Target, a cyclic nucleotide-binding/CBS domain-containing protein from Anaeromyxobacter: MKVKVQELMTRAVWTCRADDPMSVAARVMWEHDIGAVPVLGADEKIVGIVTDRDLCMSAYFTGEPLAAIPVEHAMSKVVFTIEPAHTVGEAEQLMRSKRVRRLPVVDAGKLVGMITLGDLARAAHTHKAVAASDVNAAFAAVVEPRRAPEAAAA

Starting design, a 90-residue minibinder: RLKRISFSYDDRNAYFEYPLSDGVYIVVQPEFDGDNAIIWLVFTVILPDGRKRKMVFKFEEHIESFDDLEEAVERFIDENSDELSRFARR

A model of the two together, with the target as the first chain:
């Protein structure tokens, strides 16, 4: 039996708004033990996703407190999503090909959950249909260095 | 007006200088994340008294050349000029 995204996804999805300060996103991340927060626009649709790395780099580059930096300044506006009826294998493939660790789960335009690479890794211990080698391949793809080795350092 | 300050040979960084208002300048320094798939634009606002304040934007346009980058930065500044001016005044 194929494992579906809806079986592994987190259904309590915690969000923030594009004009929120990053400190709000950080609080959500801390309070709910998550590393990525979907960002909603005025129409309640996903307009981005912001990660703990985005918060860290924003603070580093600016020297400003998170409370002074709007979420929209560093959120990723290219958001890859998946549907609850898709398989975990399709989620893994999308994470690998798009080099993302997290996928908002959207059903008929509505955000209904979040599935992460960590969710897939944990599922590999409990589901025969979730292959550890597939999860390892996705993890390897998403952890490649962020810039060209040594050339960027020169 | 966008002025290309320099392309530093040693560190491969680019600087753009924009006069924002009387005595206020923005220096823009792109920072690359990954294989140029994501660019962070670090805006340093330089006030007349020499104080500096920094703002950042994540910039996800595909950039293939220095001229493309210059055009994208100029367009971004034009589109966000009110916000940049307010930041400079704080």
């Amino acid at each position: 039996m194929k494992v579906k995204v809806q079986e592994l996804m987190t259904r309590a999805v915690w969000t923030c708004r594009a004009d929120d300060p990053m400190s709000v996103a950080a609080r959500v991340m801390w309070e709910h033990d998550i590393g990525a927060v979907p960002v909603l626009g005025a129409d309640e649709k996903i307009v981005g996703i912001v990660t703990d790395r985005d918060l860290c780099m924003s603070a580093y580059f600016t020297g400003e407190p998170l409370a002074a930096i709007p979420v929209e300044h560093a959120m990723s506006k290219v958001v890859f999503t998946i549907e609850p009826a898709h398989t975990v294998g399709e989620a893994e493939q999308l994470m690998r090909s798009k080099r993302v660790r997290r996928l908002p789960v959207v059903d008929a335009g509505k955000l209904v959950g979040m599935i992460t690479l960590g969710d897939l890794a944990r599922a590999a211990h409990t589901h025969k249909a979730v292959a550890a080698s597939d999860v390892n391949a996705a993890f390897a793809a998403v952890v490649e260095p962020r810039r060209a080795p040594e050339a960027a350092a020169a | 007006r966008l002025k290309r300050i320099s392309f530093s040979y040693d560190d491969r960084n680019a600087y753009f200088e924009y006069p924002l208002s009387d005595g206020v300048y923005i220096v823009v320094q792109p920072e690359f994340d990954g294989d140029n798939a994501i660019i962070w634009l670090v805006f340093t606002v330089i006030l007349p008294d020499g104080r500096k304040r920094k703002m950042v934007f994540k910039f996800e346009e595909h950039i293939e050349s220095f001229d493309d980058l210059e055009e994208a930065v100029e367009r971004f500044i034009d589109e966000n000029s009110d916000e940049l001016s307010r930041f400079a005044r704080r």

The site includes a helical stretch of the target carrying D54, M57, S58, F61 and T62, along with H73, A74 and the loop that follows them. Every structure and binding effect described here is predicted by computation, and none has been measured at the bench.

The binder meets this surface mainly with its β-sheet. Its E31, W40, V42 and V56 gather around target F61, while its fifth strand runs past target H73 and brings K58 to target D54. Binder D33 forms a salt bridge with target R53, and E83, on the binder's helix, hydrogen-bonds to target H73. Each trial makes one edit to the best design so far, which I'll call the template.

Trial 1 is E60S, and the modelled interaction stays about the same. The glutamate, on the fifth strand, rests against target S76 and hydrogen-bonds to the backbone of K77. The shorter serine only grazes K77 and V78. The binder shifts and picks up contacts elsewhere, including its Y9 with target A151 and its F32 with target P149, which may offset the loss. The template keeps E60.

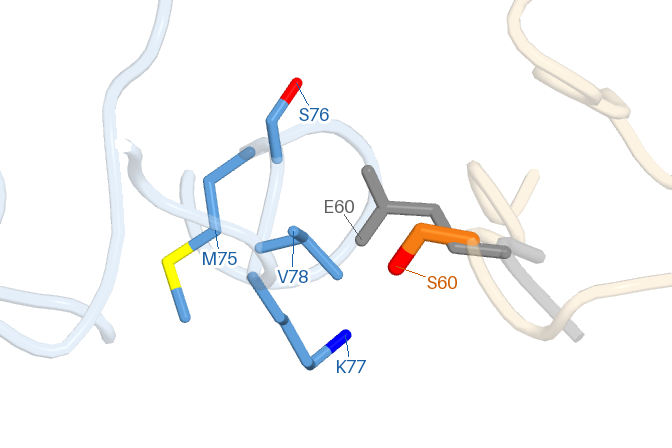
E60S beside target S76, K77 and V78, with the old side chain in gray, the new one in orange and target residues in blue. Dashes in these pictures mark polar contacts in a single prediction; the description keeps to bonds found in a majority of the models.

Trial 2, K58H, makes the modelled interaction much weaker. The lysine forms a salt bridge with target D54, hydrogen-bonds to S76 and the backbone of A74, and lies against A74, while its own backbone pairs with that of target H73. With histidine, the binder cannot be placed reliably. Histidine is shorter and mostly uncharged at neutral pH, so it probably cannot replace lysine's far-reaching positive charge. The edit is dropped.

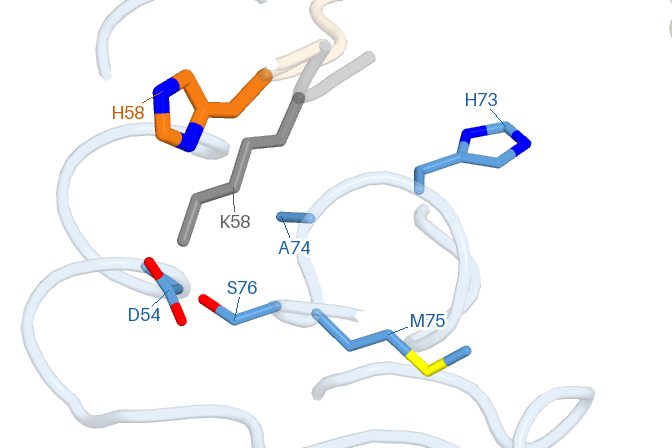
K58H laid onto the template's pose, near target D54, H73, A74 and S76.

With G34Q in trial 3, the modelled interaction is essentially unchanged. This loop glycine skims target R146 and R147, and the glutamine, in a shifted pose, skims R146 and A148. The added side chain finds no firm partner, and the template stays as it is.

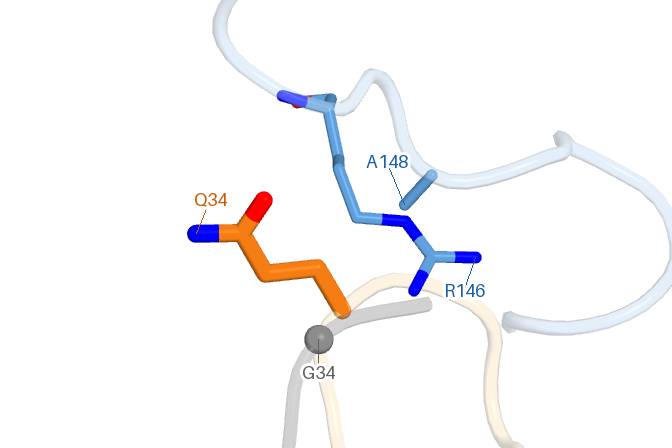
G34Q near target R146 and A148, with the old binder laid onto the new pose.

In trial 4, V56A, the modelled interaction gets stronger. The valine, on the fifth strand, touches target S58, F61 and T62 and makes a backbone hydrogen bond to H73. Alanine retains only the F61 contact, and the binder moves. A plausible reading is that the branched valine is a little bulky against the target helix, and a methyl group lets the sheet settle more comfortably despite the lost contacts. V56A goes into the template.

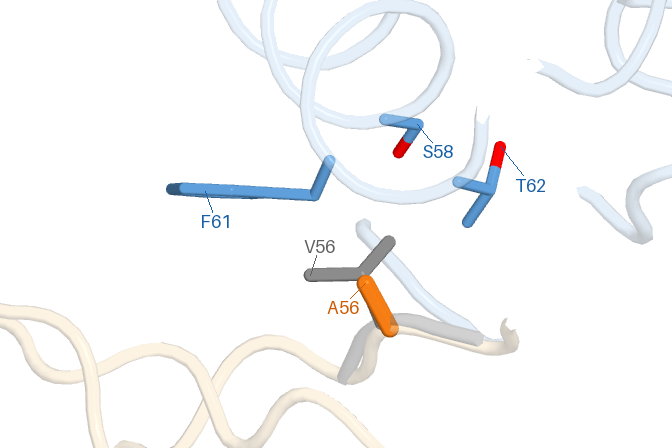
V56A facing target S58, F61 and T62.

Trial 5 tries M55L, which leaves the modelled interaction about where it was. Methionine and leucine both make only glancing contact with target T62 and H73. Neighbouring side chains in a strand point opposite ways, so with position 56 facing the target, 55 probably has little say. M55 stays.

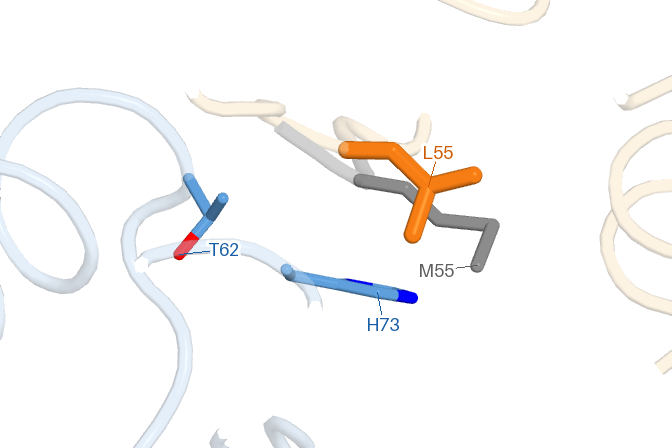
M55L next to target T62 and H73.

Q29H, in trial 6, strengthens the modelled interaction. Neither glutamine nor histidine holds a consistent target contact from this spot on the third strand. What appears is a salt bridge elsewhere, between binder R53 and target E64. The benefit may be indirect, since the edited residue's own contacts don't explain it. The template now carries V56A and Q29H.

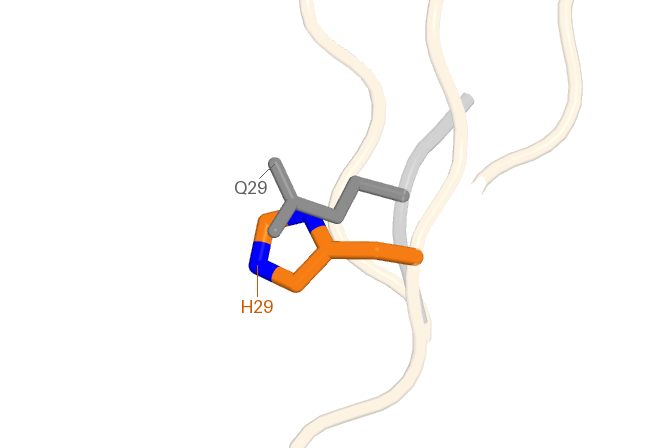
Q29H, with no target residue close enough to draw.

Trial 7 is E31L, and the modelled interaction gets weaker. Both side chains lean on target F61 from the third strand, and leucine would ordinarily suit an aromatic ring. However, binder D33 loses its salt bridge to target R53 and binder W40 loses touch with target D54, although binder K58 gains a contact with S76. The swap seems to cost the surrounding interface more than it offers at F61, and it is not kept.

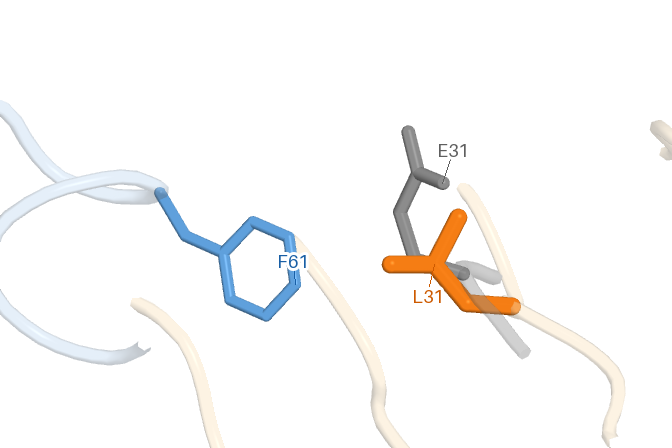
E31L against target F61.

In trial 8, D11W makes no appreciable difference to the modelled interaction. This loop position has no lasting contact with the target as either aspartate or tryptophan, so the large ring apparently has nothing to grip. The template retains D11.

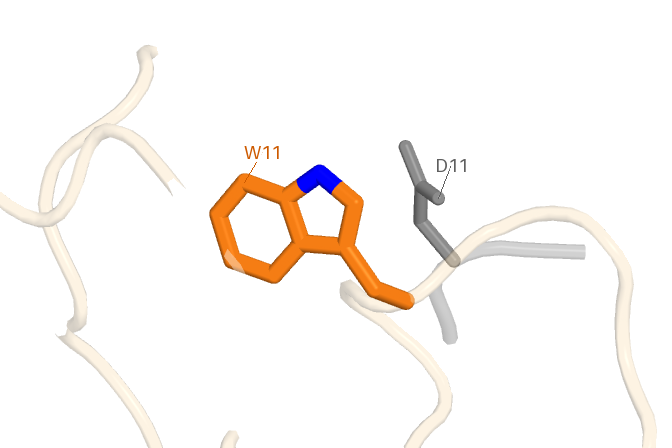
D11W, with the old binder laid onto the new pose and no target residue nearby.

Trial 9, K58Y, leaves the modelled interaction far weaker. In place of lysine's salt bridge to target D54 and its hydrogen bonds to H73, A74 and S76, there is no dependable binding arrangement. Tyrosine has length and can donate a hydrogen bond, but its broad, neutral ring is presumably a poor match for a site that takes a slim cation. K58 stays.

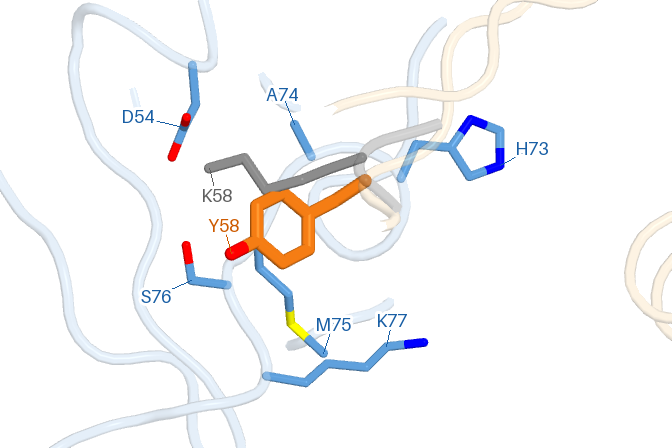
K58Y laid onto the template's pose, among target D54, H73, A74, S76 and K77.

The modelled interaction also weakens sharply with K58N in trial 10. Again the lysine's network gives way to a binder with no trustworthy placement. Asparagine is small and polar, so excess bulk cannot account for every result here. Histidine, tyrosine and asparagine all lack a positive charge on a long, flexible chain, which is the likeliest common cause. The edit is discarded.

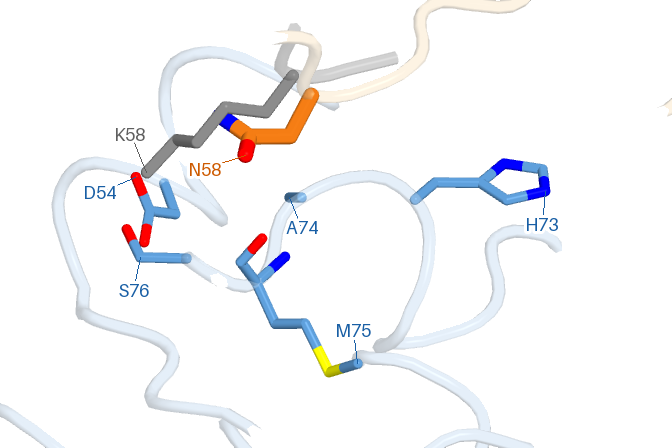
K58N laid onto the template's pose, beside target D54, H73, A74 and S76.

Trial 11 applies G34Q to the current template, and this time the modelled interaction gets weaker. Glycine's light touch on target R146 and R147 disappears, as do the contact of binder W40 with target D54 and the salt bridge from binder R53 to target E64. The same edit is neutral before V56A and Q29H, so its effect appears to depend on the rest of the design. G34 remains.

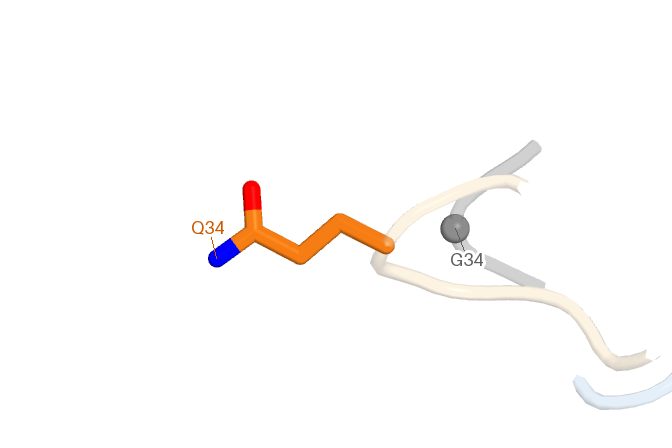
G34Q, with the old binder laid onto the new pose and no target residue in range.

Trial 12, R12A, gives a stronger modelled interaction. Neither residue at this loop position engages the target steadily, but the interface rearranges. Binder H29 takes over from E31 against target F61, and binder D33 trades its salt bridges with target R53 and R146 for one with R99. Removing a positive charge may help near this arginine-rich surface, though no direct contact shows that. R12A joins V56A and Q29H in the template.

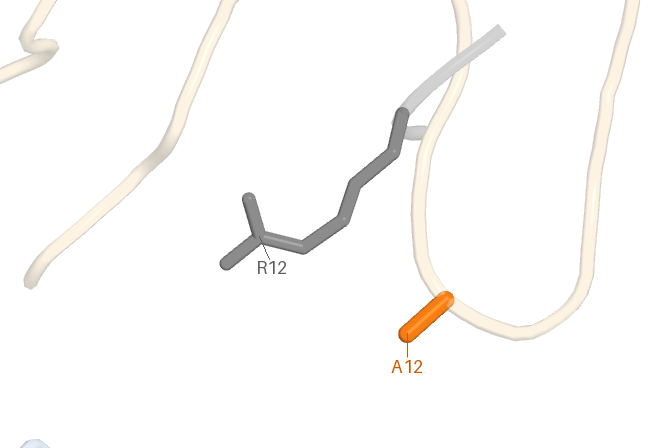
R12A, with the old binder laid onto the new pose and no target residue close by.

With A56L in trial 13, the modelled interaction becomes much weaker. Alanine sits against target F61, whereas the leucine variant has no reliable docked position. Given that alanine also outperforms valine, the simplest inference is that there is little room between this strand and the target helix. A56 is retained.

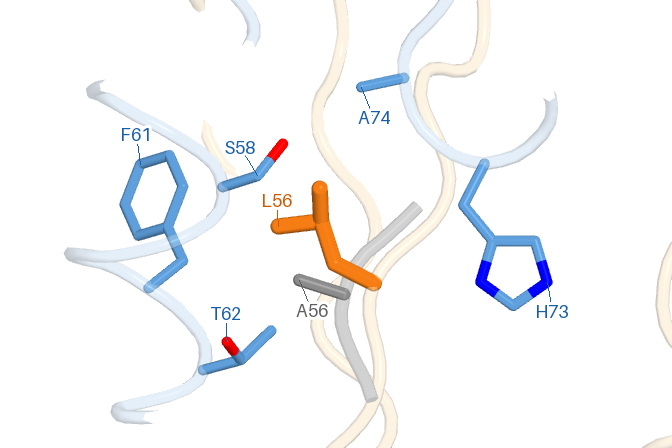
A56L with target S58, F61, T62, H73 and A74.

Trial 14 returns to E31L, and the modelled interaction weakens greatly. E31 has no stable target contact in this template. Leucine does reach target F61, and binder E83 settles against H73, but binder H29 comes off F61 and binder D33 loses target R99. Leucine may be competing with H29 for the ring. In both trials of this edit, a D33 salt bridge is lost. The template keeps E31.

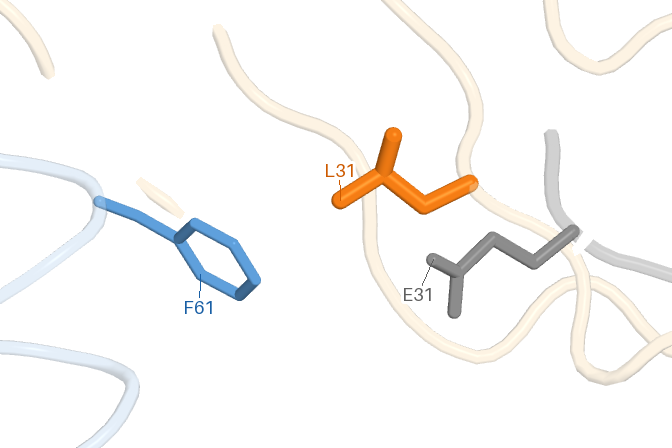
E31L at target F61, with the old binder laid onto the new pose.

I38T, trial 15, has little effect on the modelled interaction. The position is on the fourth strand, like W40, but neither isoleucine nor threonine maintains contact with the target, which may be why the added polarity passes unnoticed. It is not carried forward.

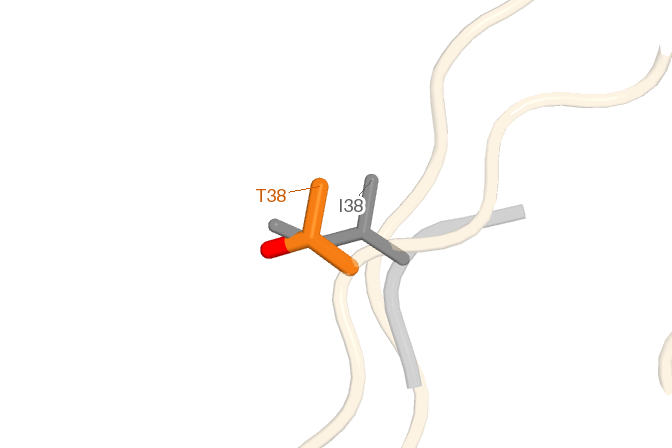
I38T, with no target residue near enough to show.

The modelled interaction holds roughly level in trial 16, F66V. This residue on the binder's helix has no regular target partner before or after, so losing the ring removes nothing obvious from the interface. The template is unchanged.

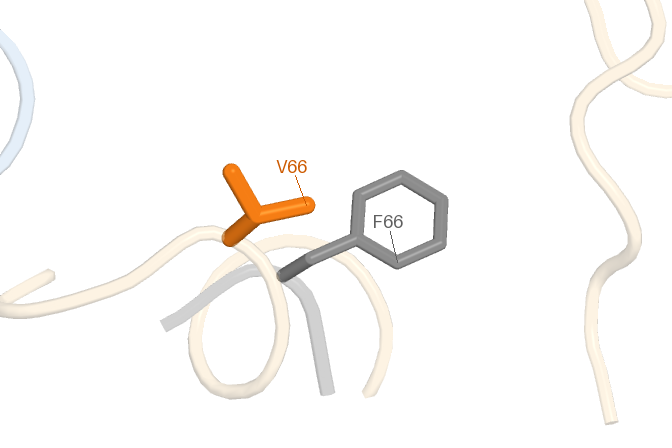
F66V, with no target residue within drawing distance.

Trial 17 is E83G, and the modelled interaction gets much weaker. The glutamate's hydrogen bond to target H73 is gone, and glycine supplies nothing in its place. The binder repositions: its E31 replaces H29 at target F61, its D33 switches from target R99 to R53, and its E60 hydrogen-bonds to the backbone of target K77. The lost bond may have steadied the binder's orientation, and glycine could also loosen the helix. E83 stays.

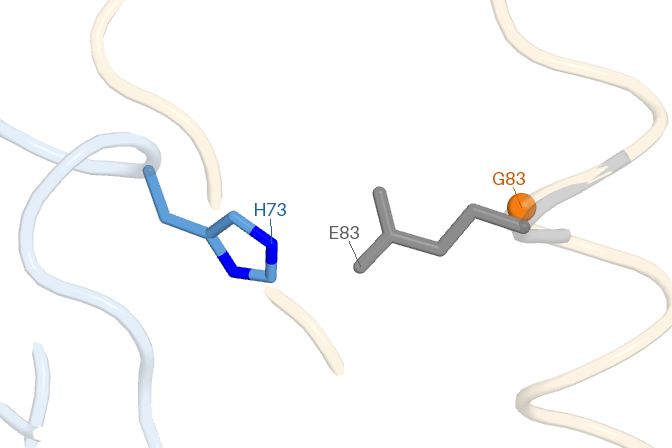
E83G opposite target H73.

In trial 18, G34N weakens the modelled interaction by a large margin. Glycine brushes target R147 and P149, while asparagine finds no lasting partner. The pose moves with the same exchanges as in trial 17, including the loss of binder H29 from target F61 and of binder D33 from R99. Since glutamine is neutral or harmful here too, glycine's small size or backbone freedom may help position the neighbouring D33. The edit is rejected.

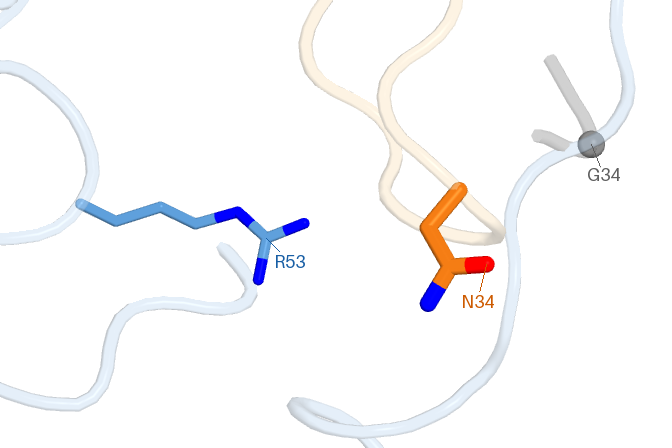
G34N near target R53, with the old binder laid onto the new pose.

The best design overall comes from trial 12 and carries R12A, Q29H and V56A. Its modelled interaction is far stronger than that of the start, and its interface is predicted with confidence.

Final design: RLKRISFSYDDANAYFEYPLSDGVYIVVHPEFDGDNAIIWLVFTVILPDGRKRKMAFKFEEHIESFDDLEEAVERFIDENSDELSRFARR

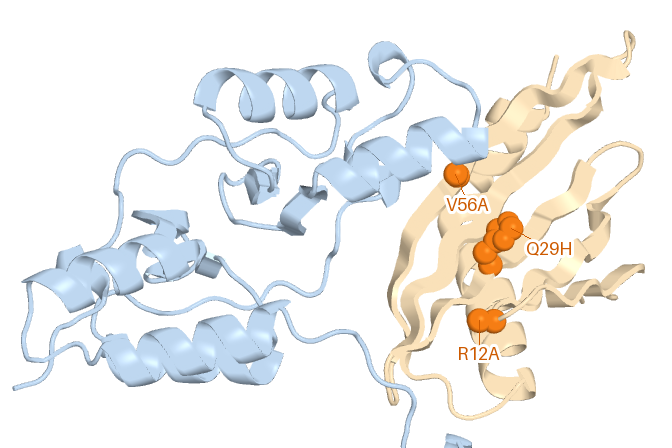
The whole final complex, with the target in pale blue, the binder in pale orange and the side chains changed by R12A, Q29H and V56A as orange spheres.

For this target, the predictions favor a sheet that fits closely around F61, using binder H29, W40, V42 and a small side chain at 56. W40 also covers target M57, S58 and A74, while binder K54 and F57 lie against T62 and H73, though these residues and V42 were never varied. On the polar side, they favor lysine at 58 for target D54, A74 and S76, and glutamate at 83 for target H73. In the best design, binder D33 pairs with target R99 and has a glycine beside it, and alanine is preferred to arginine at 12 for reasons the contacts leave open.

The predictions argue against replacing K58 with a neutral residue, adding bulk at 56, placing leucine at 31, putting an amide side chain at 34, or cutting E83 back to glycine. The edits tried at binder positions 11, 38, 55, 60 and 66 make little predicted difference. An added hydrophobic contact with target F61 is not enough by itself: the favored design surrounds that ring while keeping the nearby salt bridges and hydrogen bonds in place.